Designing a minibinder against an anti-sigma factor antagonist

The target is the anti-sigma factor antagonist from Desulfomonile tiedjei.

Target sequence: MDSKEESELMEVERMDGVTIVHADERLDASMAPKLKSLIKELAQEQGVKLVLNLQKTRLIDSSGCGELVAALKTVFKNHGDMKIANPTPQANALFQLTRLHRILDIHESLESAVKSFQ

Starting binder sequence: SEDVEEYFEELLEEFKEKSKTMSEEDLVEFFIERFKEFLERHPNMSEEEKDEVLDKFSDVMYIAAFDKSDDNPPLFVNAMFFMYVLLFEDN

Co-folded model of the target and the binder:
């Protein structure tokens, strides 16, 4: 059956003054607008400290990568920062090929990403 | 070298200026042409030098993409795939 409510929601939590967004299984053209809207909402807080947790993210394409760039820009605009946690090996390979690893602060664990704001 | 550093500084300034008026598609096309011109002028790069060149071109491109107000710049990410193939593909 249609579980629209669950598929449209990315889980958000706070830990140690850091806002954690748990990305869904896909970060592609279908999900990029949802992430964009959520980041715009969260970035209204001046100086927001965001971690995008990619632990569940199994599919990422160029639309998803483009949204990561747009999201980083949105967060920086209001003096915040966004970090990436738990990319799969495939996501990591894509980040390296596209050189996104040079502009994204990527951590192997959620704990590491959260602590890096300290 | 001094000439290479100056090239990337000039490219960055030109790219930033063009990003104010050009569409995403035209900007990517401009960028790819400059990349191809660079490869023609430097045909004997080591693998390490190729990696560094890609780093420098990507820095310029992402800085300019950062200045664009577009919602989602997938064209720039696709341009990175294309440049990677041109630089590292066996031909």
């Amino acid at each position: 059956m249609d579980s629209k409510e669950e598929s449209e929601l990315m889980e958000v939590e706070r830990m140690d003054g850091v806002t954690i967004v748990h990305a869904d299984e896909r970060l592609d053209a279908s999900m990029a607008p949802k992430l964009k809207s959520l980041i715009k909402e969260l970035a209204q807080e001046q100086g927001v400290k965001l971690v995008l947790n990619l632990q569940k993210t199994r599919l990422i394409d160029s639309s998803g990568c483009g949204e990561l760039v747009a999201a980083l820009k949105t967060v920086f605009k209001n003096h915040g920062d966004m970090k990436i946690a738990n990319p799969t090996p495939q996501a990591n390979a894509l980040f390296q090929l596209t050189r996104l690893h040079r502009i994204l602060d990527i951590h192997e664990s959620l704990e590491s990403a959260v602590k890096s704001f300290q | 070298s001094e000439d290479v550093e100056e090239y990337f500084e000039e490219l960055l300034e030109e790219f930033k200026e063009k990003s104010k008026t050009m569409s995403e598609e035209d900007l990517v096309e401009f960028f790819i042409e400059r990349f191809k011109e660079f490869l023609e002028r430097h045909p004997n790069m080591s693998e390490e030098e190729k990696d560094e060149v890609l780093d420098k071109f990507s820095d310029v491109m992402y800085i300019a993409a950062f200045d664009k107000s577009d919602d989602n710049p997938p064209l720039f990410v696709n341009a990175m795939f294309f440049m990677y193939v041109l630089l590292f593909e066996d031909n």

All structures and outcomes here are computed predictions rather than measurements, and real binding may differ.

Is a variant that changes the binder's serine 58 to tyrosine and lysine 68 to leucine expected to bind the target worse?

Result: Yes, worse than the starting design. In the binder's third helix, Ser58 lies against target Arg99, and Lys68 makes a backbone hydrogen bond to target Lys73. The variant cannot be placed reliably on the target. Tyrosine may be too bulky beside Arg99, but either replacement could be responsible.

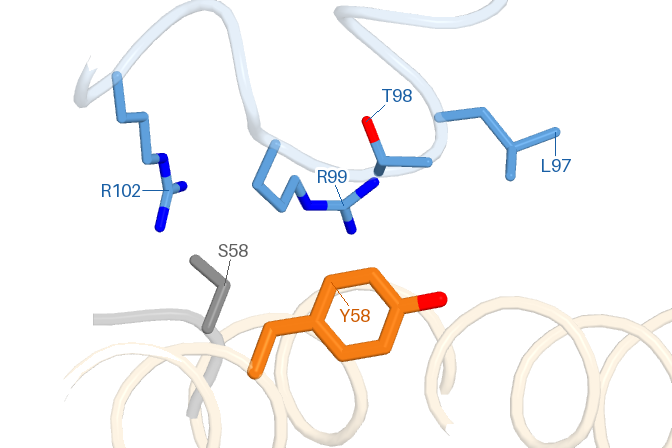
Serine 58 to tyrosine near target Leu97, Thr98, Arg99 and Arg102, with the old side chain gray, the new one orange and target residues blue. In every panel, a dashed line is a polar contact in that particular model; the text goes by what most predictions agree on, which may be fewer bonds.

What is the predicted effect on binding of changing the binder's aspartate 55 to histidine and tyrosine 62 to valine?

Result: Very unfavourable, and the starting design stays. Asp55 forms salt bridges with target Arg99 and Arg102. Tyr62 rests against target Val69, Arg99, Leu100 and Ile103 and hydrogen bonds to the backbone of Thr98. No dependable complex emerges for the variant, plausibly because it gives up both a negative charge and a large ring.

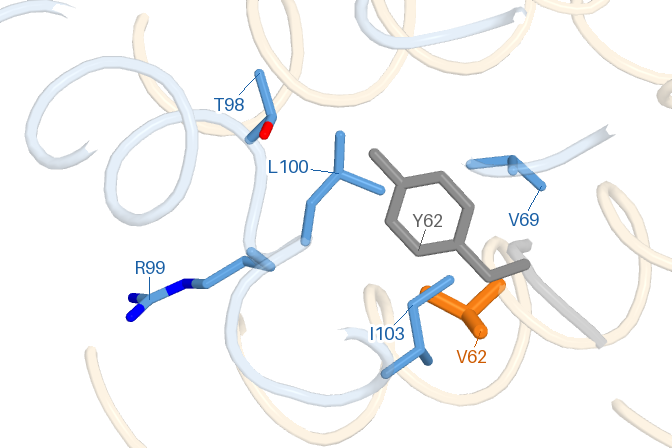
Tyrosine 62 to valine, with target Val69, Thr98, Arg99, Leu100 and Ile103.

Is predicted binding lower or higher after changing the binder's tyrosine 62 to lysine and proline 74 to arginine?

Result: Much lower. The Tyr62 ring is removed again, along with Pro74, which only grazes target Ser62 and Ser63. The new contacts are uncertain, but lysine seems a poor match for a largely hydrophobic patch, and added positive charge may be unwelcome on this basic face of the target.

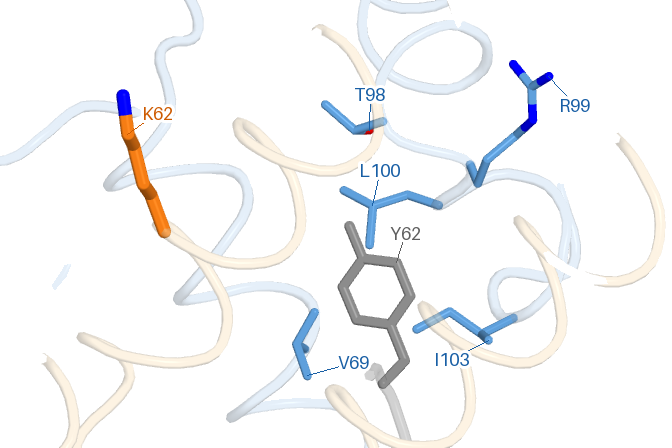
Tyrosine 62 to lysine, overlaid on the earlier design's pose, with target Val69, Thr98, Arg99, Leu100 and Ile103.

Is the binder predicted to bind more strongly after changing aspartate 59 to glutamate?

Result: No, it appears to bind more weakly. Asp59 forms a salt bridge with target Arg102, and the variant has no trustworthy placement. Glutamate keeps the charge but is one carbon longer, which suggests that reach matters here as well as charge.

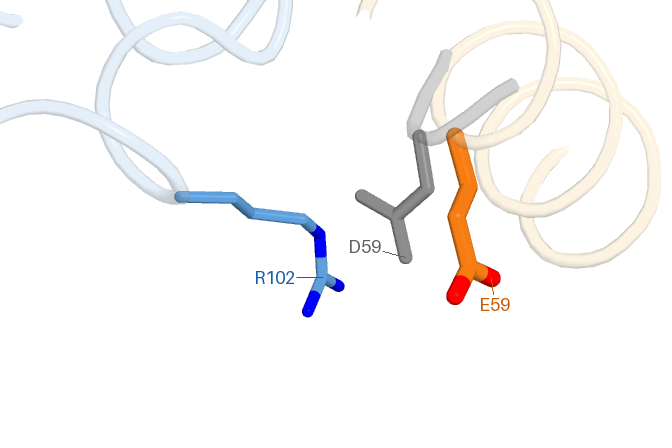
Aspartate 59 to glutamate, with target Arg102.

Does changing the binder's aspartate 67 to glutamate and proline 74 to glutamate affect predicted binding?

Result: It seems to, and binding improves greatly. This becomes the best design so far, with both replacements carried forward. Position 67 only brushes target Lys73 before and after. Where Pro74 hardly met target Ser62 and Ser63, Glu74 lies against both and hydrogen bonds to them from the binder's fourth helix. Giving these serines a polar partner is the likelier source of the gain, though neither replacement is tested alone.

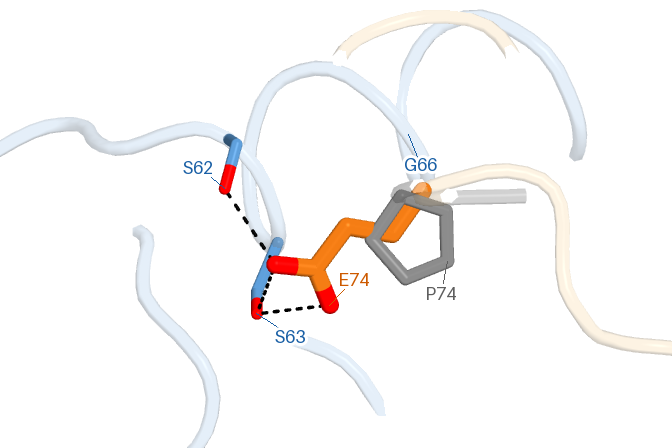
Proline 74 to glutamate, with target Ser62, Ser63 and Gly66.

Is a variant that changes the binder's alanine 65 to glycine and glutamate 67 to glutamine expected to bind worse?

Result: Yes, far worse than the best design so far. Position 65 keeps its faint contact with target Lys73 and position 67 loses its own, while binder Tyr62 and Phe66 gain contacts with target Arg99 and Ile103, respectively. These shifts do not explain so large a drop. Glycine may destabilise the helix, and glutamine may weaken attraction to the lysine.

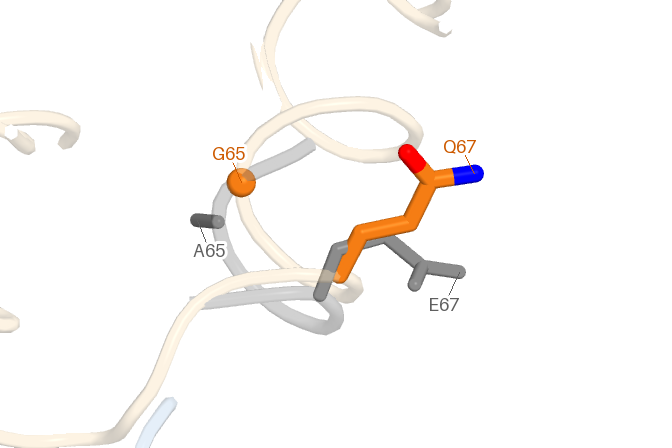
Alanine 65 to glycine and glutamate 67 to glutamine, with no target residue near enough to draw.

What is the expected effect on binding of changing the binder's leucine 54 to aspartate and phenylalanine 81 to tryptophan?

Result: Unfavourable, and binding suffers badly. Leu54 leans on target Arg99, and Phe81 covers target Leu94, Leu97 and Thr98. The variant's position on the target is unresolved. Aspartate removes a hydrophobic surface and tryptophan may crowd the target's leucines, so either could do the damage.

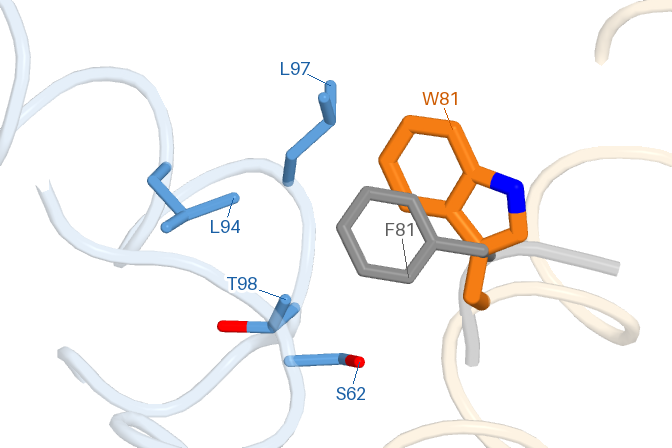
Phenylalanine 81 to tryptophan, with target Ser62, Leu94, Leu97 and Thr98.

Is modelled binding lower or higher after changing the binder's aspartate 51 to tryptophan?

Result: Lower. Asp51 forms a salt bridge with target Arg99, whereas Trp51 simply rests against that arginine. Contact with a large ring apparently does not make up for the loss of a polar partner.

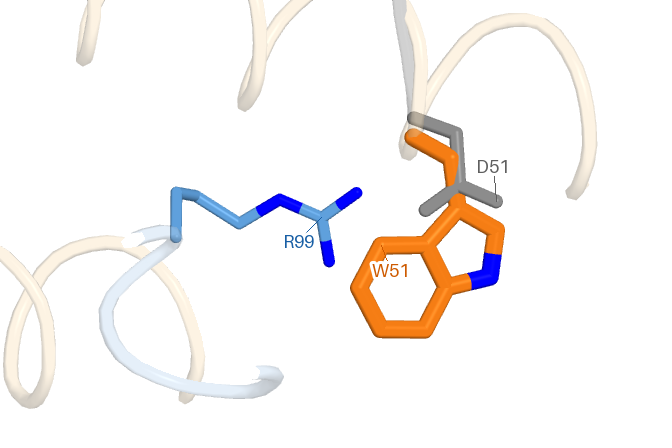
Aspartate 51 to tryptophan, with target Arg99.

Is a variant that changes the binder's leucine 54 to methionine and aspartate 59 to asparagine predicted to bind more strongly?

Result: No, it appears weaker. Met54 lies against target Arg99 as leucine did, but Asn59 loses the salt bridge to target Arg102 and finds no lasting partner. Binder Asp55 also loses its packing against Arg102, although binder Phe66 reaches target Ile103. The missing charge is the likelier cause, but the methionine may contribute.

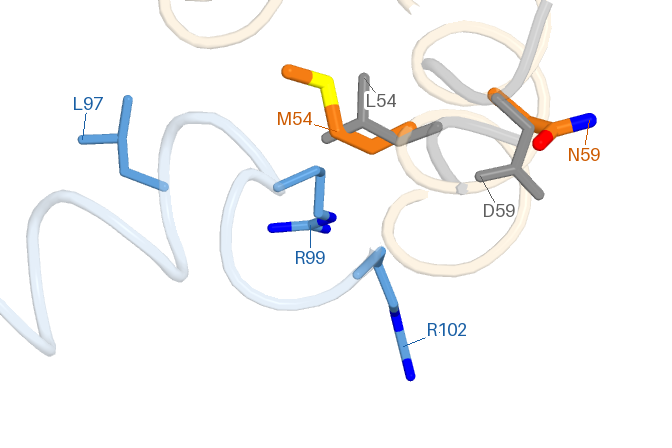
Leucine 54 to methionine and aspartate 59 to asparagine, with target Leu97, Arg99 and Arg102.

Does changing the binder's glutamate 2 to lysine affect predicted binding?

Result: It doesn't appear to, and the replacement is not kept. Position 2 sits in the first helix, where neither side chain engages the target consistently, which probably explains why reversing the charge is tolerated. Binder Phe66 picks up target Ile103 without evident benefit.

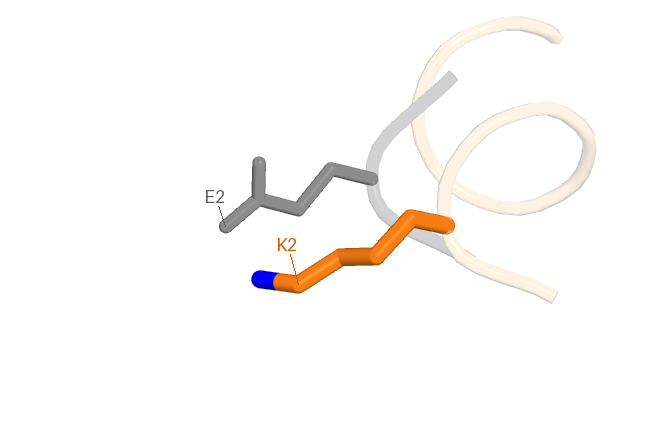
Glutamate 2 to lysine, with no target residue near enough to draw.

Is the binder expected to bind worse after changing tyrosine 84 to histidine?

Result: No, about equally, and tyrosine stays. Both rings sit against target Leu97 from the binder's fourth helix. The smaller, more polar ring seems sufficient for this contact.

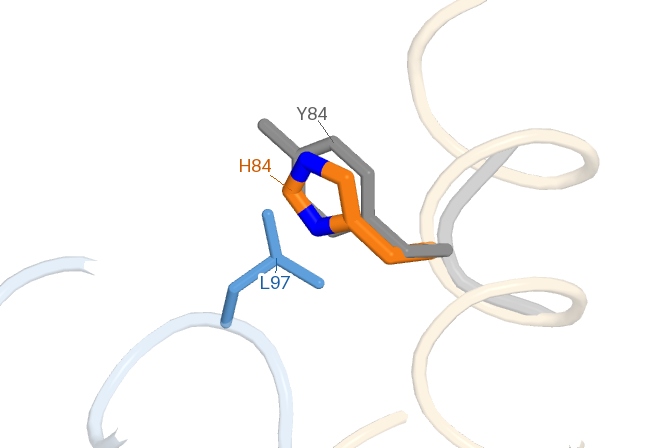
Tyrosine 84 to histidine, with target Leu97.

How would you characterise the predicted effect on binding of changing the binder's alanine 65 to aspartate and serine 69 to glutamate?

Result: Strongly unfavourable. Ala65 in the third helix and Ser69 in the following loop both skim target Lys73, and the variant yields no reliable bound arrangement. Acids near a lysine might look attractive, but they may repel the binder's neighbouring acidic residues, and aspartate may unsettle the helix.

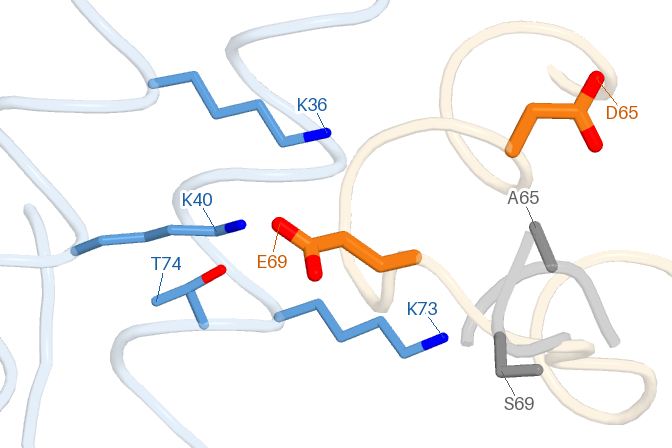
Alanine 65 to aspartate and serine 69 to glutamate, overlaid on the earlier design's pose, with target Lys36, Lys40, Lys73 and Thr74.

Is computed binding lower or higher after changing the binder's lysine 68 to leucine and asparagine 78 to glutamine?

Result: Neither; it is essentially the same, and the pair is not kept. The backbone hydrogen bond from position 68 to target Lys73 and the hydrogen bond from position 78 to target Ser62 both fade to marginal contacts, while binder Tyr62 gains contact with target Arg99. The replacements could each be harmless, or their effects could cancel.

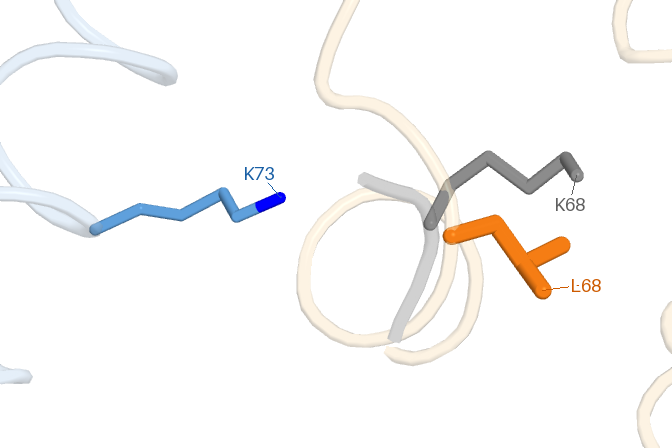
Lysine 68 to leucine, with target Lys73.

Is a variant that changes the binder's aspartate 51 to asparagine and phenylalanine 81 to methionine predicted to bind more strongly?

Result: Yes, it appears to, and both replacements join the best design so far. Asn51 trades the salt bridge with target Arg99 for hydrogen bonding, including through backbone. Met81 keeps target Leu97 and Thr98 but lets go of Leu94, and binder Glu74 gains a hydrogen bond to the backbone of target Ser63. The amide may suit the arginine, or flexible methionine may let the helix settle better; the credit cannot be divided.

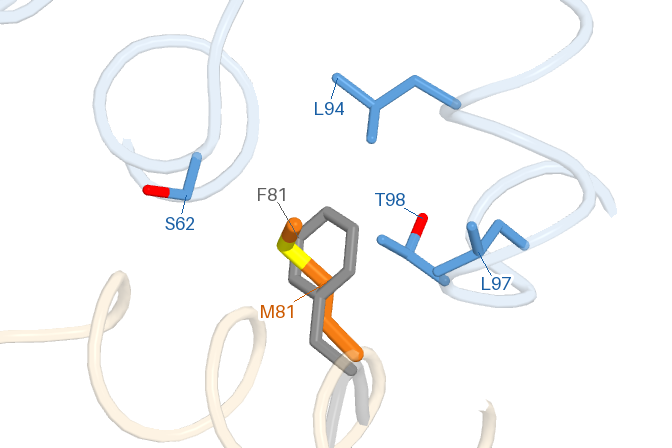
Phenylalanine 81 to methionine, with target Ser62, Leu94, Leu97 and Thr98.

Does changing the binder's methionine 80 to glutamine affect modelled binding?

Result: It seems to, and binding weakens. Met80 lies against target Thr98 and Arg99, while Gln80 retains only Thr98. Binder Asn51 also loses its backbone hydrogen bond to Arg99. Glutamine is similar in length to methionine, so hydrophobic character is probably what helps seat the arginine.

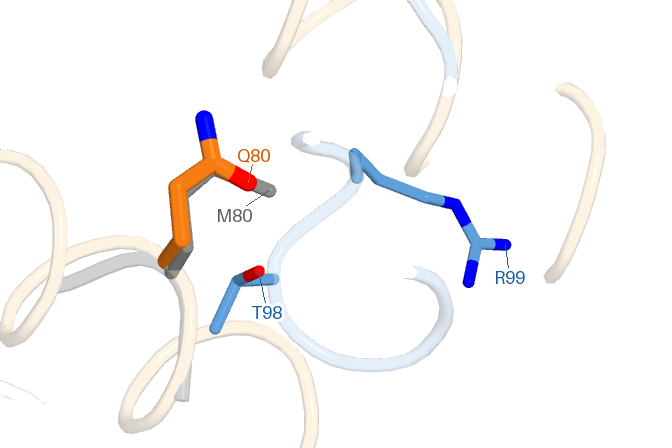
Methionine 80 to glutamine, with target Thr98 and Arg99.

Is a variant that changes the binder's phenylalanine 66 to methionine and aspartate 70 to glutamate expected to bind worse?

Result: No, about equally, and neither replacement is adopted. Met66 preserves the ring's contacts with target Leu72, Lys73 and Phe76 but loses Val69 and Ile103. Binder loop position 70 stays at the fringe of target Lys73. A flexible hydrophobic side chain seems able to cover enough of this patch.

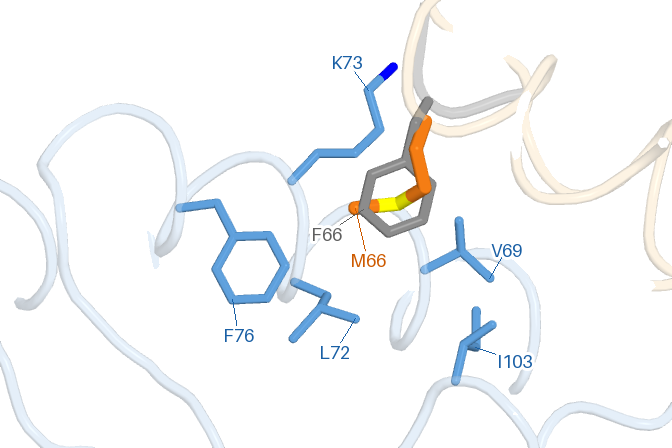
Phenylalanine 66 to methionine, with target Val69, Leu72, Lys73, Phe76 and Ile103.

What is the predicted effect on binding of changing the binder's asparagine 78 to glutamine on its own?

Result: Favourable. Binding improves, and Gln78 enters the best design so far. Like asparagine, it hydrogen bonds to target Ser62. In the binder's loop, Ser69 gains a backbone hydrogen bond to target Lys73, and Asn72 meets target Gly66 and bonds to the backbone of Ser63, although binder Glu74 loses a hydrogen bond to that serine. The longer amide may let the loop settle closer. Its earlier pairing with Leu68 brought no gain, perhaps because of that leucine or because positions 51 and 81 then differed.

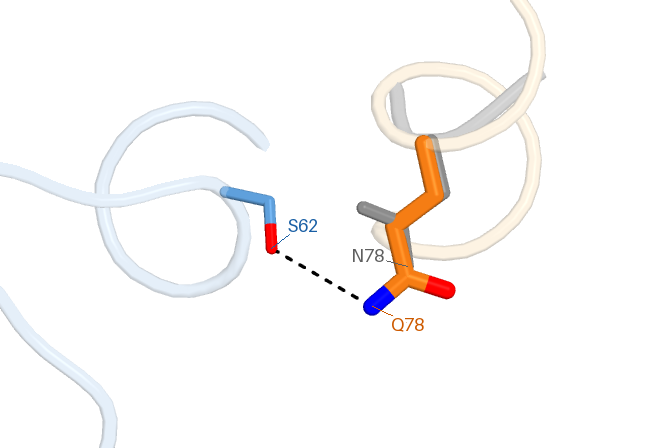
Asparagine 78 to glutamine, with target Ser62.

Is predicted binding lower or higher after changing tyrosine 84 to histidine in this updated binder?

Result: Neither; it is essentially unchanged, so tyrosine remains. Either ring again rests on target Leu97, which suggests that the tolerance survives the nearby replacements in the binder's fourth helix.

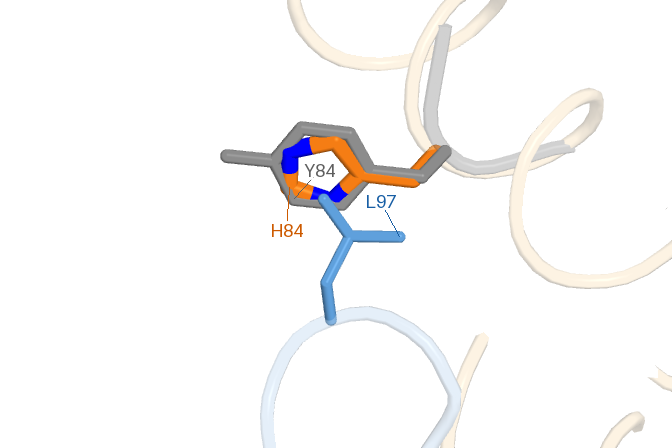
Tyrosine 84 to histidine, beside target Leu97.

The best design overall changes aspartate 51 to asparagine, aspartate 67 to glutamate, proline 74 to glutamate, asparagine 78 to glutamine and phenylalanine 81 to methionine. It is predicted to bind far better than the starting design, with a confidently modelled interface.

Final binder sequence: SEDVEEYFEELLEEFKEKSKTMSEEDLVEFFIERFKEFLERHPNMSEEEKNEVLDKFSDVMYIAAFEKSDDNPELFVQAMMFMYVLLFEDN

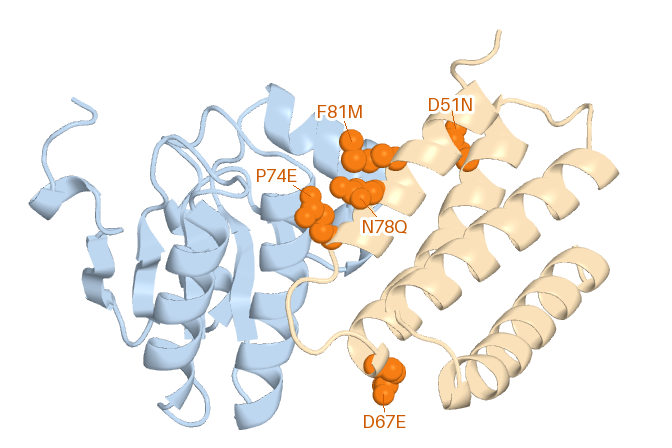
The whole final complex, with the target pale blue, the binder pale orange and side chains that differ from the start as orange spheres.

Around target Arg99 and Arg102, the predictions favour a mix of polar partners and hydrophobic support. The binder supplies aspartates at 55 and 59, a hydrogen-bonding asparagine at 51, a small serine at 58, and the nonpolar Leu54 and Met80. At target Ser62 and Ser63, they favour long polar side chains, the binder's Glu74 and Gln78. The adjoining binder loop adds contacts through Ser69, Asn72 and Pro73, and a salt bridge from Asp71 to target Lys36.

The modelled hydrophobic contacts come from binder Tyr62 over target Val69, Leu100 and Ile103, binder Phe66 against target Leu72 and Phe76, binder Val77 beside target Cys65, and binder Met81 and Tyr84 on target Leu97. Methionine appears acceptable at binder position 66, as does histidine at 84.

The predictions argue against lengthening the binder's Asp59, putting tryptophan at 51 or putting glutamine at 80. Less certainly, since these replacements come in pairs, they discourage removing the charge at 55, 59 or 67, losing the ring at 62, adding bulk at 58 or 81, placing glycine at 65 or arginine at 74, and introducing acids at 54, 65 or 69.